Biochemist: The target is a four helix bundle protein from Chitinophaga.

Target sequence: MHLSLTYQLKILSYLRESLQQQYLRTEQDRKEFRNILLKTCVTLAYCSGMCQNTHVKGVLKKEMTAIFKIYQTTSTENDTYLLKQKGYILGSINASVTIVKTFEEVLEEVS

Starting antibody Fv: VH: QVQLQESGPGLVKPSETLSLTCSISGVSINSILLSWIRQSPGKGLEWIGYILIGKPPRYNPSLKSRLTISVDTSKNQFSLKITSVTAADTAVYYCASDSHSKHDGFAYWGQGTPVTVSS VL: EIVLTQSPATLSVSPGGRASLSCRASQSVSRKLSWYQQKPGQAPRLVIYGASKLGTDISPRFSGSRSGTDFNLTISRMQSGDFAVYFCQQDDIETITFGQGTKLEIK

Modelled complex:
């Protein structure tokens, strides 16, 4: 799949919206929450792979790793704990979008 | 060669629903951003909404309550419906797409189809 | 909502001259600005994407630049085919907006 970095950022924005709507009221909600986290990690990995700036790549990998650790807890932690992580995950997505938007433009200007 | 072509009725009565279809050829719609854009007489371009296949549409907030964008992947087509139209919806309607998600911006445009809302 | 304000509304330039068109964003849109050329009876044509990159088959007489929230399109050595209306467009990842246009006409 040959997708632009802009496309990946749009995917992140859709995942952010889906996460905002998640309240973990059913087992299906829990499955969707897990799926949102996993897809977010995959999308961040794509973004990291497309960026040339090492600092940006490092930040994206750090955010991906943090979200993946939360994803791993979804099999053992209760819904109250997972809902408390929601704000952190949203913040992580926002920080990732911001750093890519900021440094992607800088990289284009250098090249 | 990517080609986009709008089709639909050129005249729509007030309060009715405007329906347009964009046919795409030369590329699969699975990995491109597809957008509707209109241009009213004497005004600039106005973005209506876009869709990425497999994602919910995104709409211009000022029009959102009246809009539906949908896709038929088997026909390589996407569609626009605007409900409760008024004279303000009179415009030339374009469909547009990016360059197979490779570059920013709309690299491909249809020829445009004029729509008049009139009694 | 991000508003793109283009200036001037109309610009008169002699053939062979140089045109400079401005697009100012109401908020930071540090990326994703495109420029389109539209001739009468035609769909818009992408001339610049990513603030400064040339569209397909676009003459290098066209160039784009950014300084903060100010974006410029420059056309050197104006030819008859360059006289048209020009629009800027931004994508803030969720919504898209267009500037109101600058008409570039023969002086």
């Amino acid at each position: 799949m040959h997708l632009s970095l802009t496309y990946q950022l749009k995917i992140l924005s859709y995942l952010r919206e889906s996460l905002q709507q998640q309240y973990l009221r059913t087992e299906q909600d829990r499955k969707e929450f897990r799926n949102i986290l996993l897809k977010t990690c995959v999308t961040l990995a794509y973004c990291s792979g497309m960026c040339q700036n090492t600092h940006v790549k490092g930040v994206l990998k750090k955010e991906m790793t943090a979200i993946f650790k939360i994803y791993q807890t979804t099999s053992t932690e209760n819904d109250t704990y997972l809902l408390k992580q929601k704000g952190y995950i949203l913040g992580s997505i926002n920080a990732s979008v911001t750093i890519v938007k900021t440094f992607e433009e800088v990289l284009e200007e250098v090249s | 060669q990517v080609q986009l072509q709008e089709s639909g009725p050129g005249l729509v009565k007030p309060s009715e629903t405007l329906s347009l279809t964009c046919s795409i050829s030369g590329v699969s719609i699975n990995s491109i951003l597809l957008s509707w854009i209109r241009q009213s007489p004497g005004k600039g371009l106005e973005w209506i909404g876009y869709i990425l296949i497999g994602k919910p549409p995104r709409y211009n907030p000022s029009l959102k309550s009246r809009l539906t964008i949908s896709v038929d992947t088997s026909k390589n087509q996407f569609s626009l419906k605007i409900t409760s139209v008024t004279a303000a919806d009179t415009a030339v309607y374009y469909c547009a797409s990016d360059s197979h998600s490779k570059h920013d911006g709309f690299a491909y445009w249809g020829q445009g189809t004029p729509v008049t809302v009139s009694s | 909502e991000i508003v793109l304000t283009q200036s001037p509304a109309t610009l008169s330039v002699s053939p062979g001259g140089r045109a400079s068109l401005s697009c100012r964003a109401s908020q930071s849109v540090s990326r994703k600005l495109s420029w389109y050329q539209q001739k009468p009876g035609q769909a818009p044509r992408l001339v610049i994407y990513g603030a400064s990159k040339l569209g397909t088959d676009i003459s290098p007489r066209f160039s784009g630049s950014r300084s903060g929230t100010d974006f410029n399109l420059t056309i050197s050595r104006m030819q008859s085919g360059d006289f048209a209306v020009y629009f800027c467009q931004q994508d803030d990842i969720e919504t898209i907006t267009f500037g109101q246009g600058t008409k570039l006409e023969i002086k």

Structural biologist: All structures and binding effects here are computed predictions, not measurements.

Biochemist: Numbering each chain sequentially, the first trial pairs heavy S101D with light I93G. What do the original residues touch?

Structural biologist: Heavy S101, in CDR-H3, touches target L3 and hydrogen-bonds to S4. Light I93, in CDR-L3, meets target L9, and its backbone bonds to K10. The pair comes out far behind in the prediction, with no reliable pose. Added charge or lost hydrophobic bulk could be responsible.

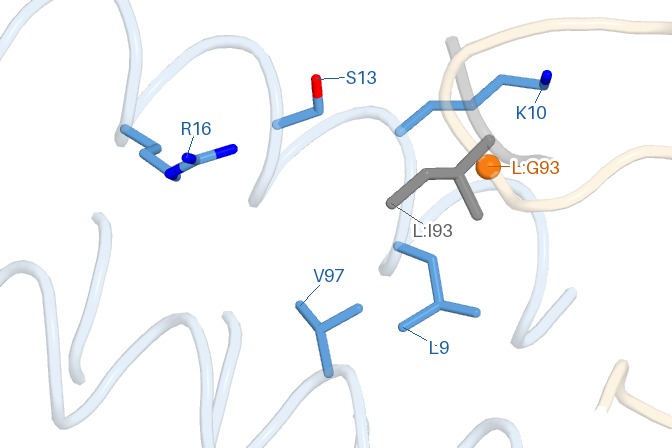
Light I93G near target L9, K10, S13, R16 and V97, with the old side chain gray, the new orange and the target blue. In every panel, a dashed line is a polar contact in that particular model; only those that persist from model to model count as bonds in the text.

Biochemist: What about light E94D?

Structural biologist: This CDR-L3 glutamate forms a salt bridge with target R16, close to the like-charged E17. Predicted binding is about unchanged, so the baseline stays. Aspartate keeps the bridge and bonds to target S13 as the pose shifts, suggesting either acid serves.

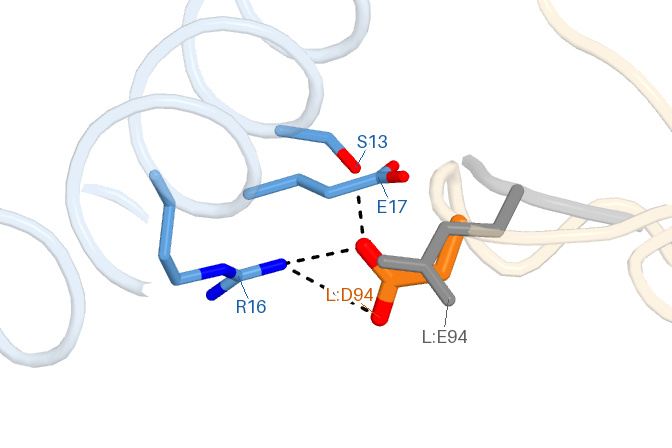
Light E94D with target S13, R16 and E17.

Biochemist: And heavy I53L with heavy H103K?

Structural biologist: Neither I53 in CDR-H2 nor H103 in CDR-H3 touches the target consistently. The pair is predicted to bind better and becomes the baseline. Leucine reaches target L3 and Y7, the lysine finds no steady partner, and heavy D98 gains a hydrogen bond to target Y7. Added hydrophobic contact may help, though neither mutation is tried alone.

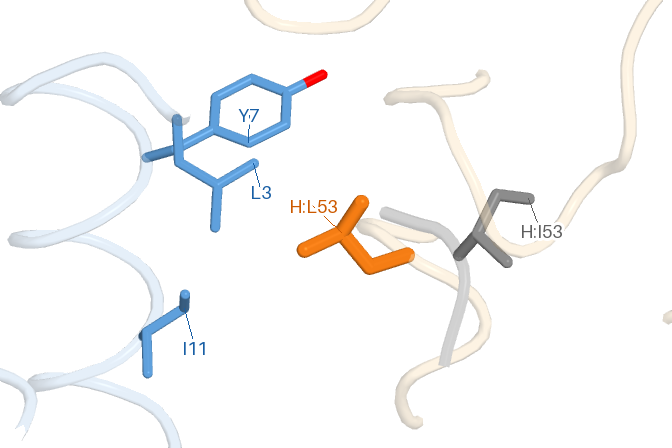
Heavy I53L with target L3, Y7 and I11.

Biochemist: How does light I93M fare?

Structural biologist: The isoleucine rests against target L9 and K10. Methionine comes out behind in the prediction, despite keeping both and reaching target T6. Perhaps a stiffer, branched side chain fits better; the contacts alone don't explain it.

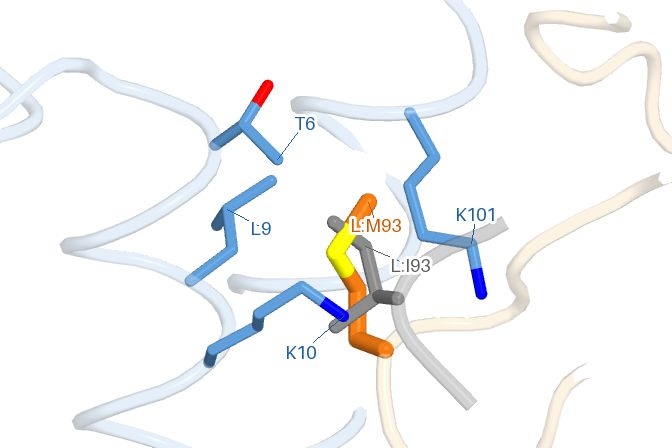
Light I93M with target T6, L9, K10 and K101.

Biochemist: What happens with heavy D98Y?

Structural biologist: This CDR-H3 aspartate lies against target Y7 and hydrogen-bonds to it. The variant is predicted to bind far worse. Tyrosine still touches Y7 but loses the bond, so a ring seems a poor substitute for a compact hydrogen-bond acceptor.

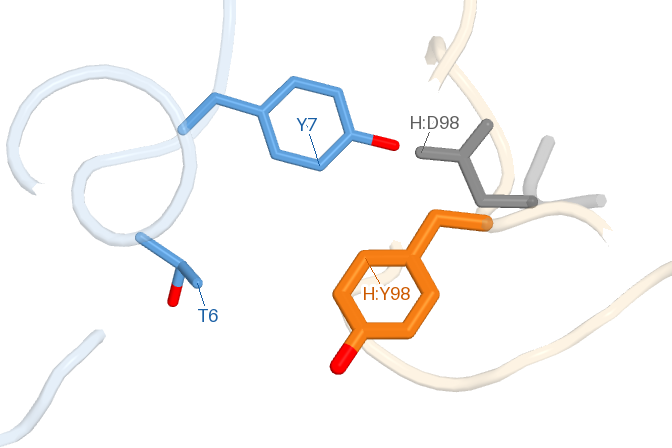
Heavy D98Y with target T6 and Y7.

Biochemist: And light D91T?

Structural biologist: D91, in CDR-L3, makes a salt bridge with target K10. Threonine falls far behind in the prediction and yields no dependable pose. A neutral hydroxyl cannot balance the lysine's charge, which suggests this bridge anchors the complex.

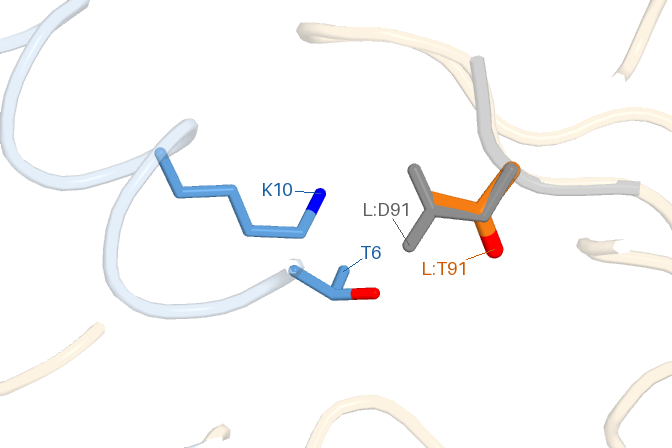
Light D91T laid onto the earlier design's pose, with target T6 and K10.

Biochemist: What does heavy K55D do?

Structural biologist: The lysine, in CDR-H2, leans on target Y14. Reversing its charge gives worse predicted binding. Aspartate still touches Y14, but heavy L52 loses that contact and heavy P56 its backbone bond to it. The loop may sit differently, though the cause is uncertain.

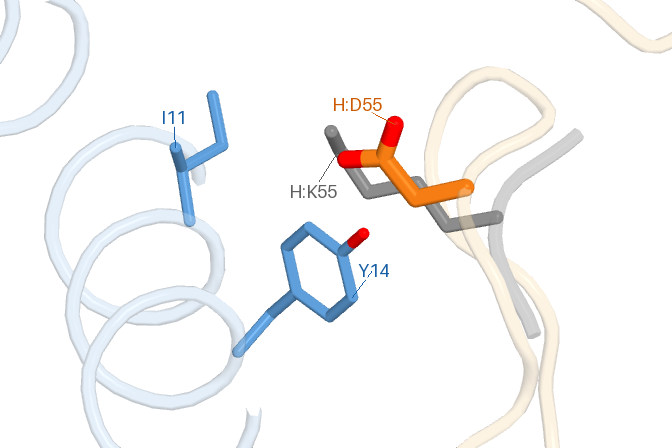
Heavy K55D with target I11 and Y14.

Biochemist: How about heavy D98S?

Structural biologist: The baseline aspartate still bonds to target Y7. With serine, the design is predicted to bind far worse, and no trustworthy pose emerges. Since larger and smaller neutral residues both fare badly, the carboxylate itself probably matters.

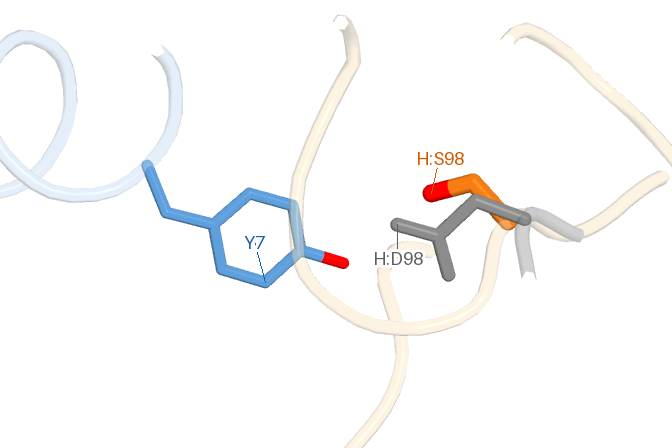
Heavy D98S laid onto the earlier design's pose, with target Y7.

Biochemist: And heavy P56T?

Structural biologist: This CDR-H2 proline touches target Y14 and bonds to it through the backbone. Threonine comes out ahead in the prediction and joins the baseline. It keeps the contact without the bond. Heavy P57 now meets Y14 as heavy L52 and K55 leave it, heavy K64 pairs with target E17, and light K32 bonds to target T6. Removing proline's constraint may let the loop resettle.

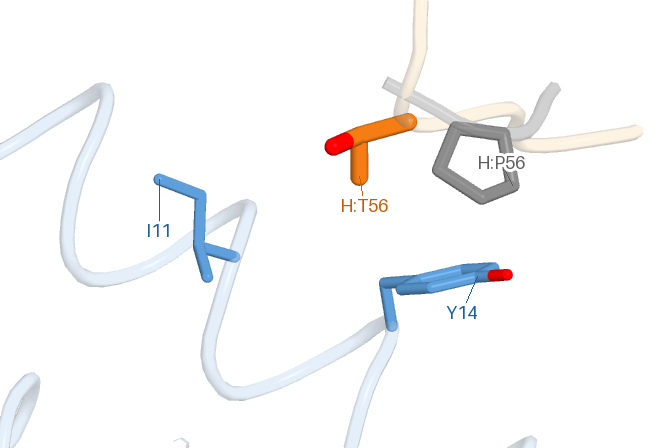
Heavy P56T with target I11 and Y14, the old binder laid onto the new pose.

Biochemist: What of heavy Y50Q with heavy L52Q?

Structural biologist: In CDR-H2, Y50 hydrogen-bonds to target K10, while L52 lies against target Y7 and K10. The pair lands far behind in the prediction. The pose changes, and neither glutamine holds a steady contact. Polar amides may poorly replace the ring and leucine, but their effects can't be separated.

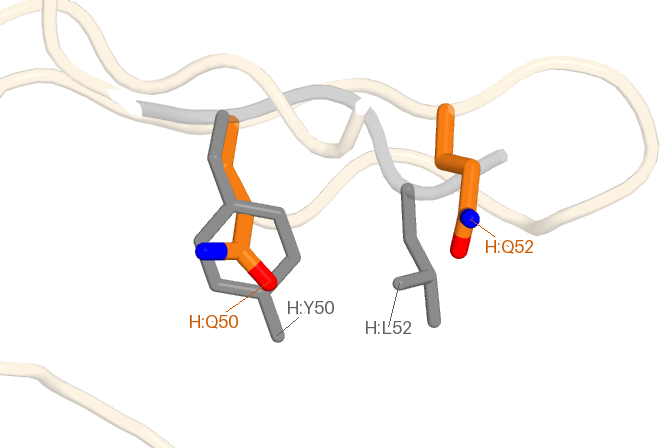
Heavy L52Q and Y50Q, the old binder laid onto the new pose, with no target residue close enough to draw.

Biochemist: And heavy R58P with light D91S?

Structural biologist: Heavy R58, in CDR-H2, bonds to target S13 and pairs with E17, near the like-charged R16. Light D91 holds target K10. Predicted binding is far worse, without a credible pose. Both salt bridges become impossible, but given light D91T, losing the aspartate might suffice.

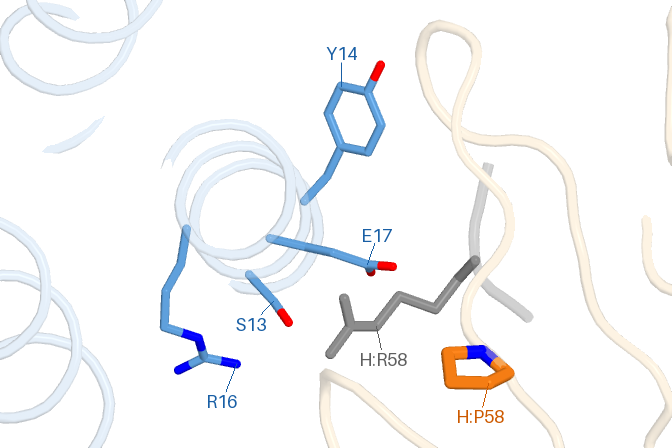
Heavy R58P laid onto the earlier design's pose, with target S13, Y14, R16 and E17.

Biochemist: What about heavy P57V?

Structural biologist: This CDR-H2 proline sits against target Y14. Valine comes out roughly level in the prediction and isn't kept. It only grazes Y14, while light K32 gains a salt bridge to target E104, so gains and losses may cancel.

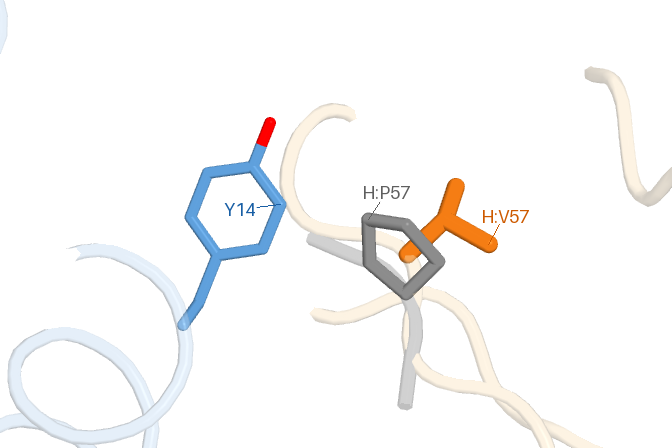
Heavy P57V with target Y14.

Biochemist: And light S30A?

Structural biologist: The serine, in CDR-L1, touches target E105. Alanine is predicted to bind about as well, leaving the baseline alone. It keeps that contact, so the hydroxyl seems dispensable.

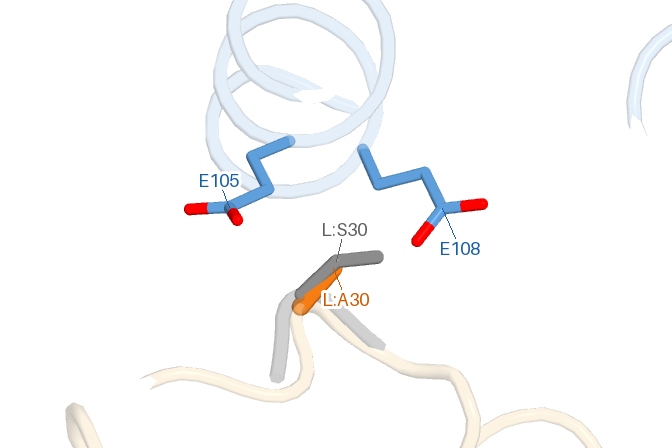
Light S30A with target E105 and E108.

Biochemist: What about light S30R?

Structural biologist: Starting again from serine against target E105, arginine is predicted to bind better and is kept. It retains that contact, forms a salt bridge with target E104 and bonds to the backbone of target K101. Light K32 also pairs with E104. A long, positive side chain probably suits this acidic patch, despite K101's nearby charge.

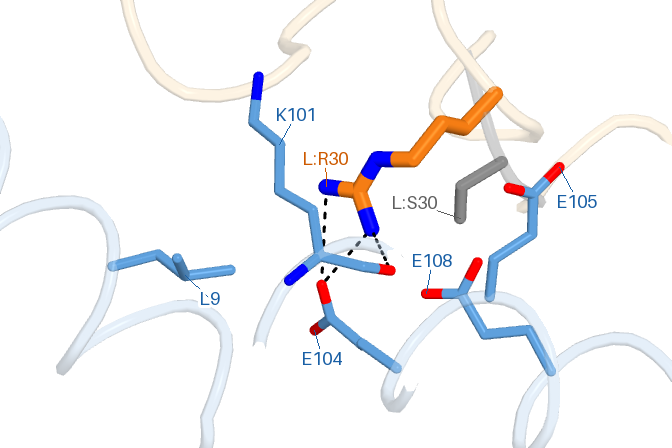
Light S30R with target L9, K101, E104, E105 and E108.

Biochemist: And heavy D104E with light E94D?

Structural biologist: Heavy D104, in CDR-H3, sits near the like-charged target E108. Light E94 engages target S13 and R16. The prediction is essentially a tie, so neither mutation stays. Light D94 keeps both partners, while heavy E104 bonds to target T6 but lies near target E104 and E108, where repulsion may offset the gain.

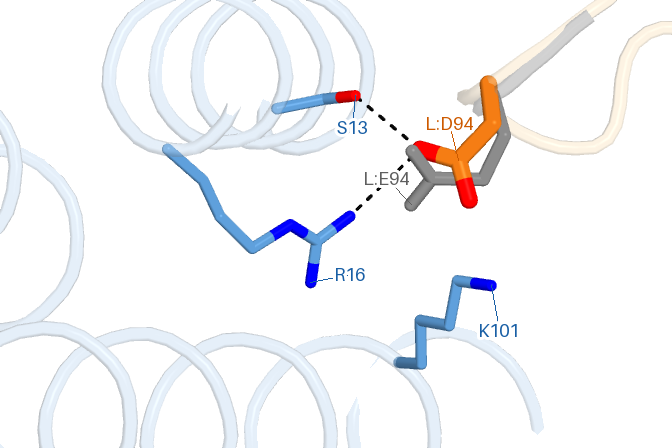
Light E94D with target S13, R16 and K101.

Biochemist: Which design is best overall?

Structural biologist: The one carrying heavy I53L, P56T and H103K with light S30R. It is predicted to bind far better than the start, with a confidently modelled interface.

Final sequence: VH: QVQLQESGPGLVKPSETLSLTCSISGVSINSILLSWIRQSPGKGLEWIGYILLGKTPRYNPSLKSRLTISVDTSKNQFSLKITSVTAADTAVYYCASDSHSKKDGFAYWGQGTPVTVSS VL: EIVLTQSPATLSVSPGGRASLSCRASQSVRRKLSWYQQKPGQAPRLVIYGASKLGTDISPRFSGSRSGTDFNLTISRMQSGDFAVYFCQQDDIETITFGQGTKLEIK

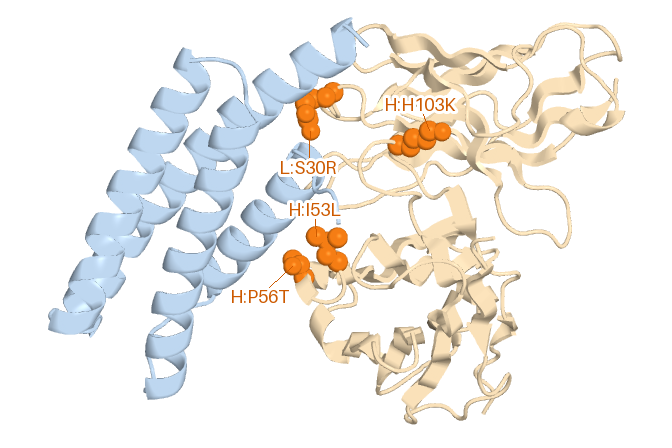
The final complex, target pale blue and binder pale orange, with side chains that differ from the start as orange spheres.

Biochemist: So what does this target want from a binder?

Structural biologist: The predictions favor aspartate at light 91 for target K10 and at heavy 98 for target Y7. Nonpolar contact surrounds them: heavy L33, L52 and L53 cover target Y7 and K10 between them, and light I93 meets target L9. Threonine is favored at heavy 56, against target I11 and Y14.

Elsewhere, the models favor complementary charge: either acid at light 94 for target R16, heavy R58 and K64 for target E17, and light R30, K32 and R66 for the acidic patch of target E104, E105, E108 and E109.

The predictions argue against neutral replacements for light D91 or heavy D98, aspartate at heavy 55, methionine at light 93, and paired glutamines at heavy 50 and 52.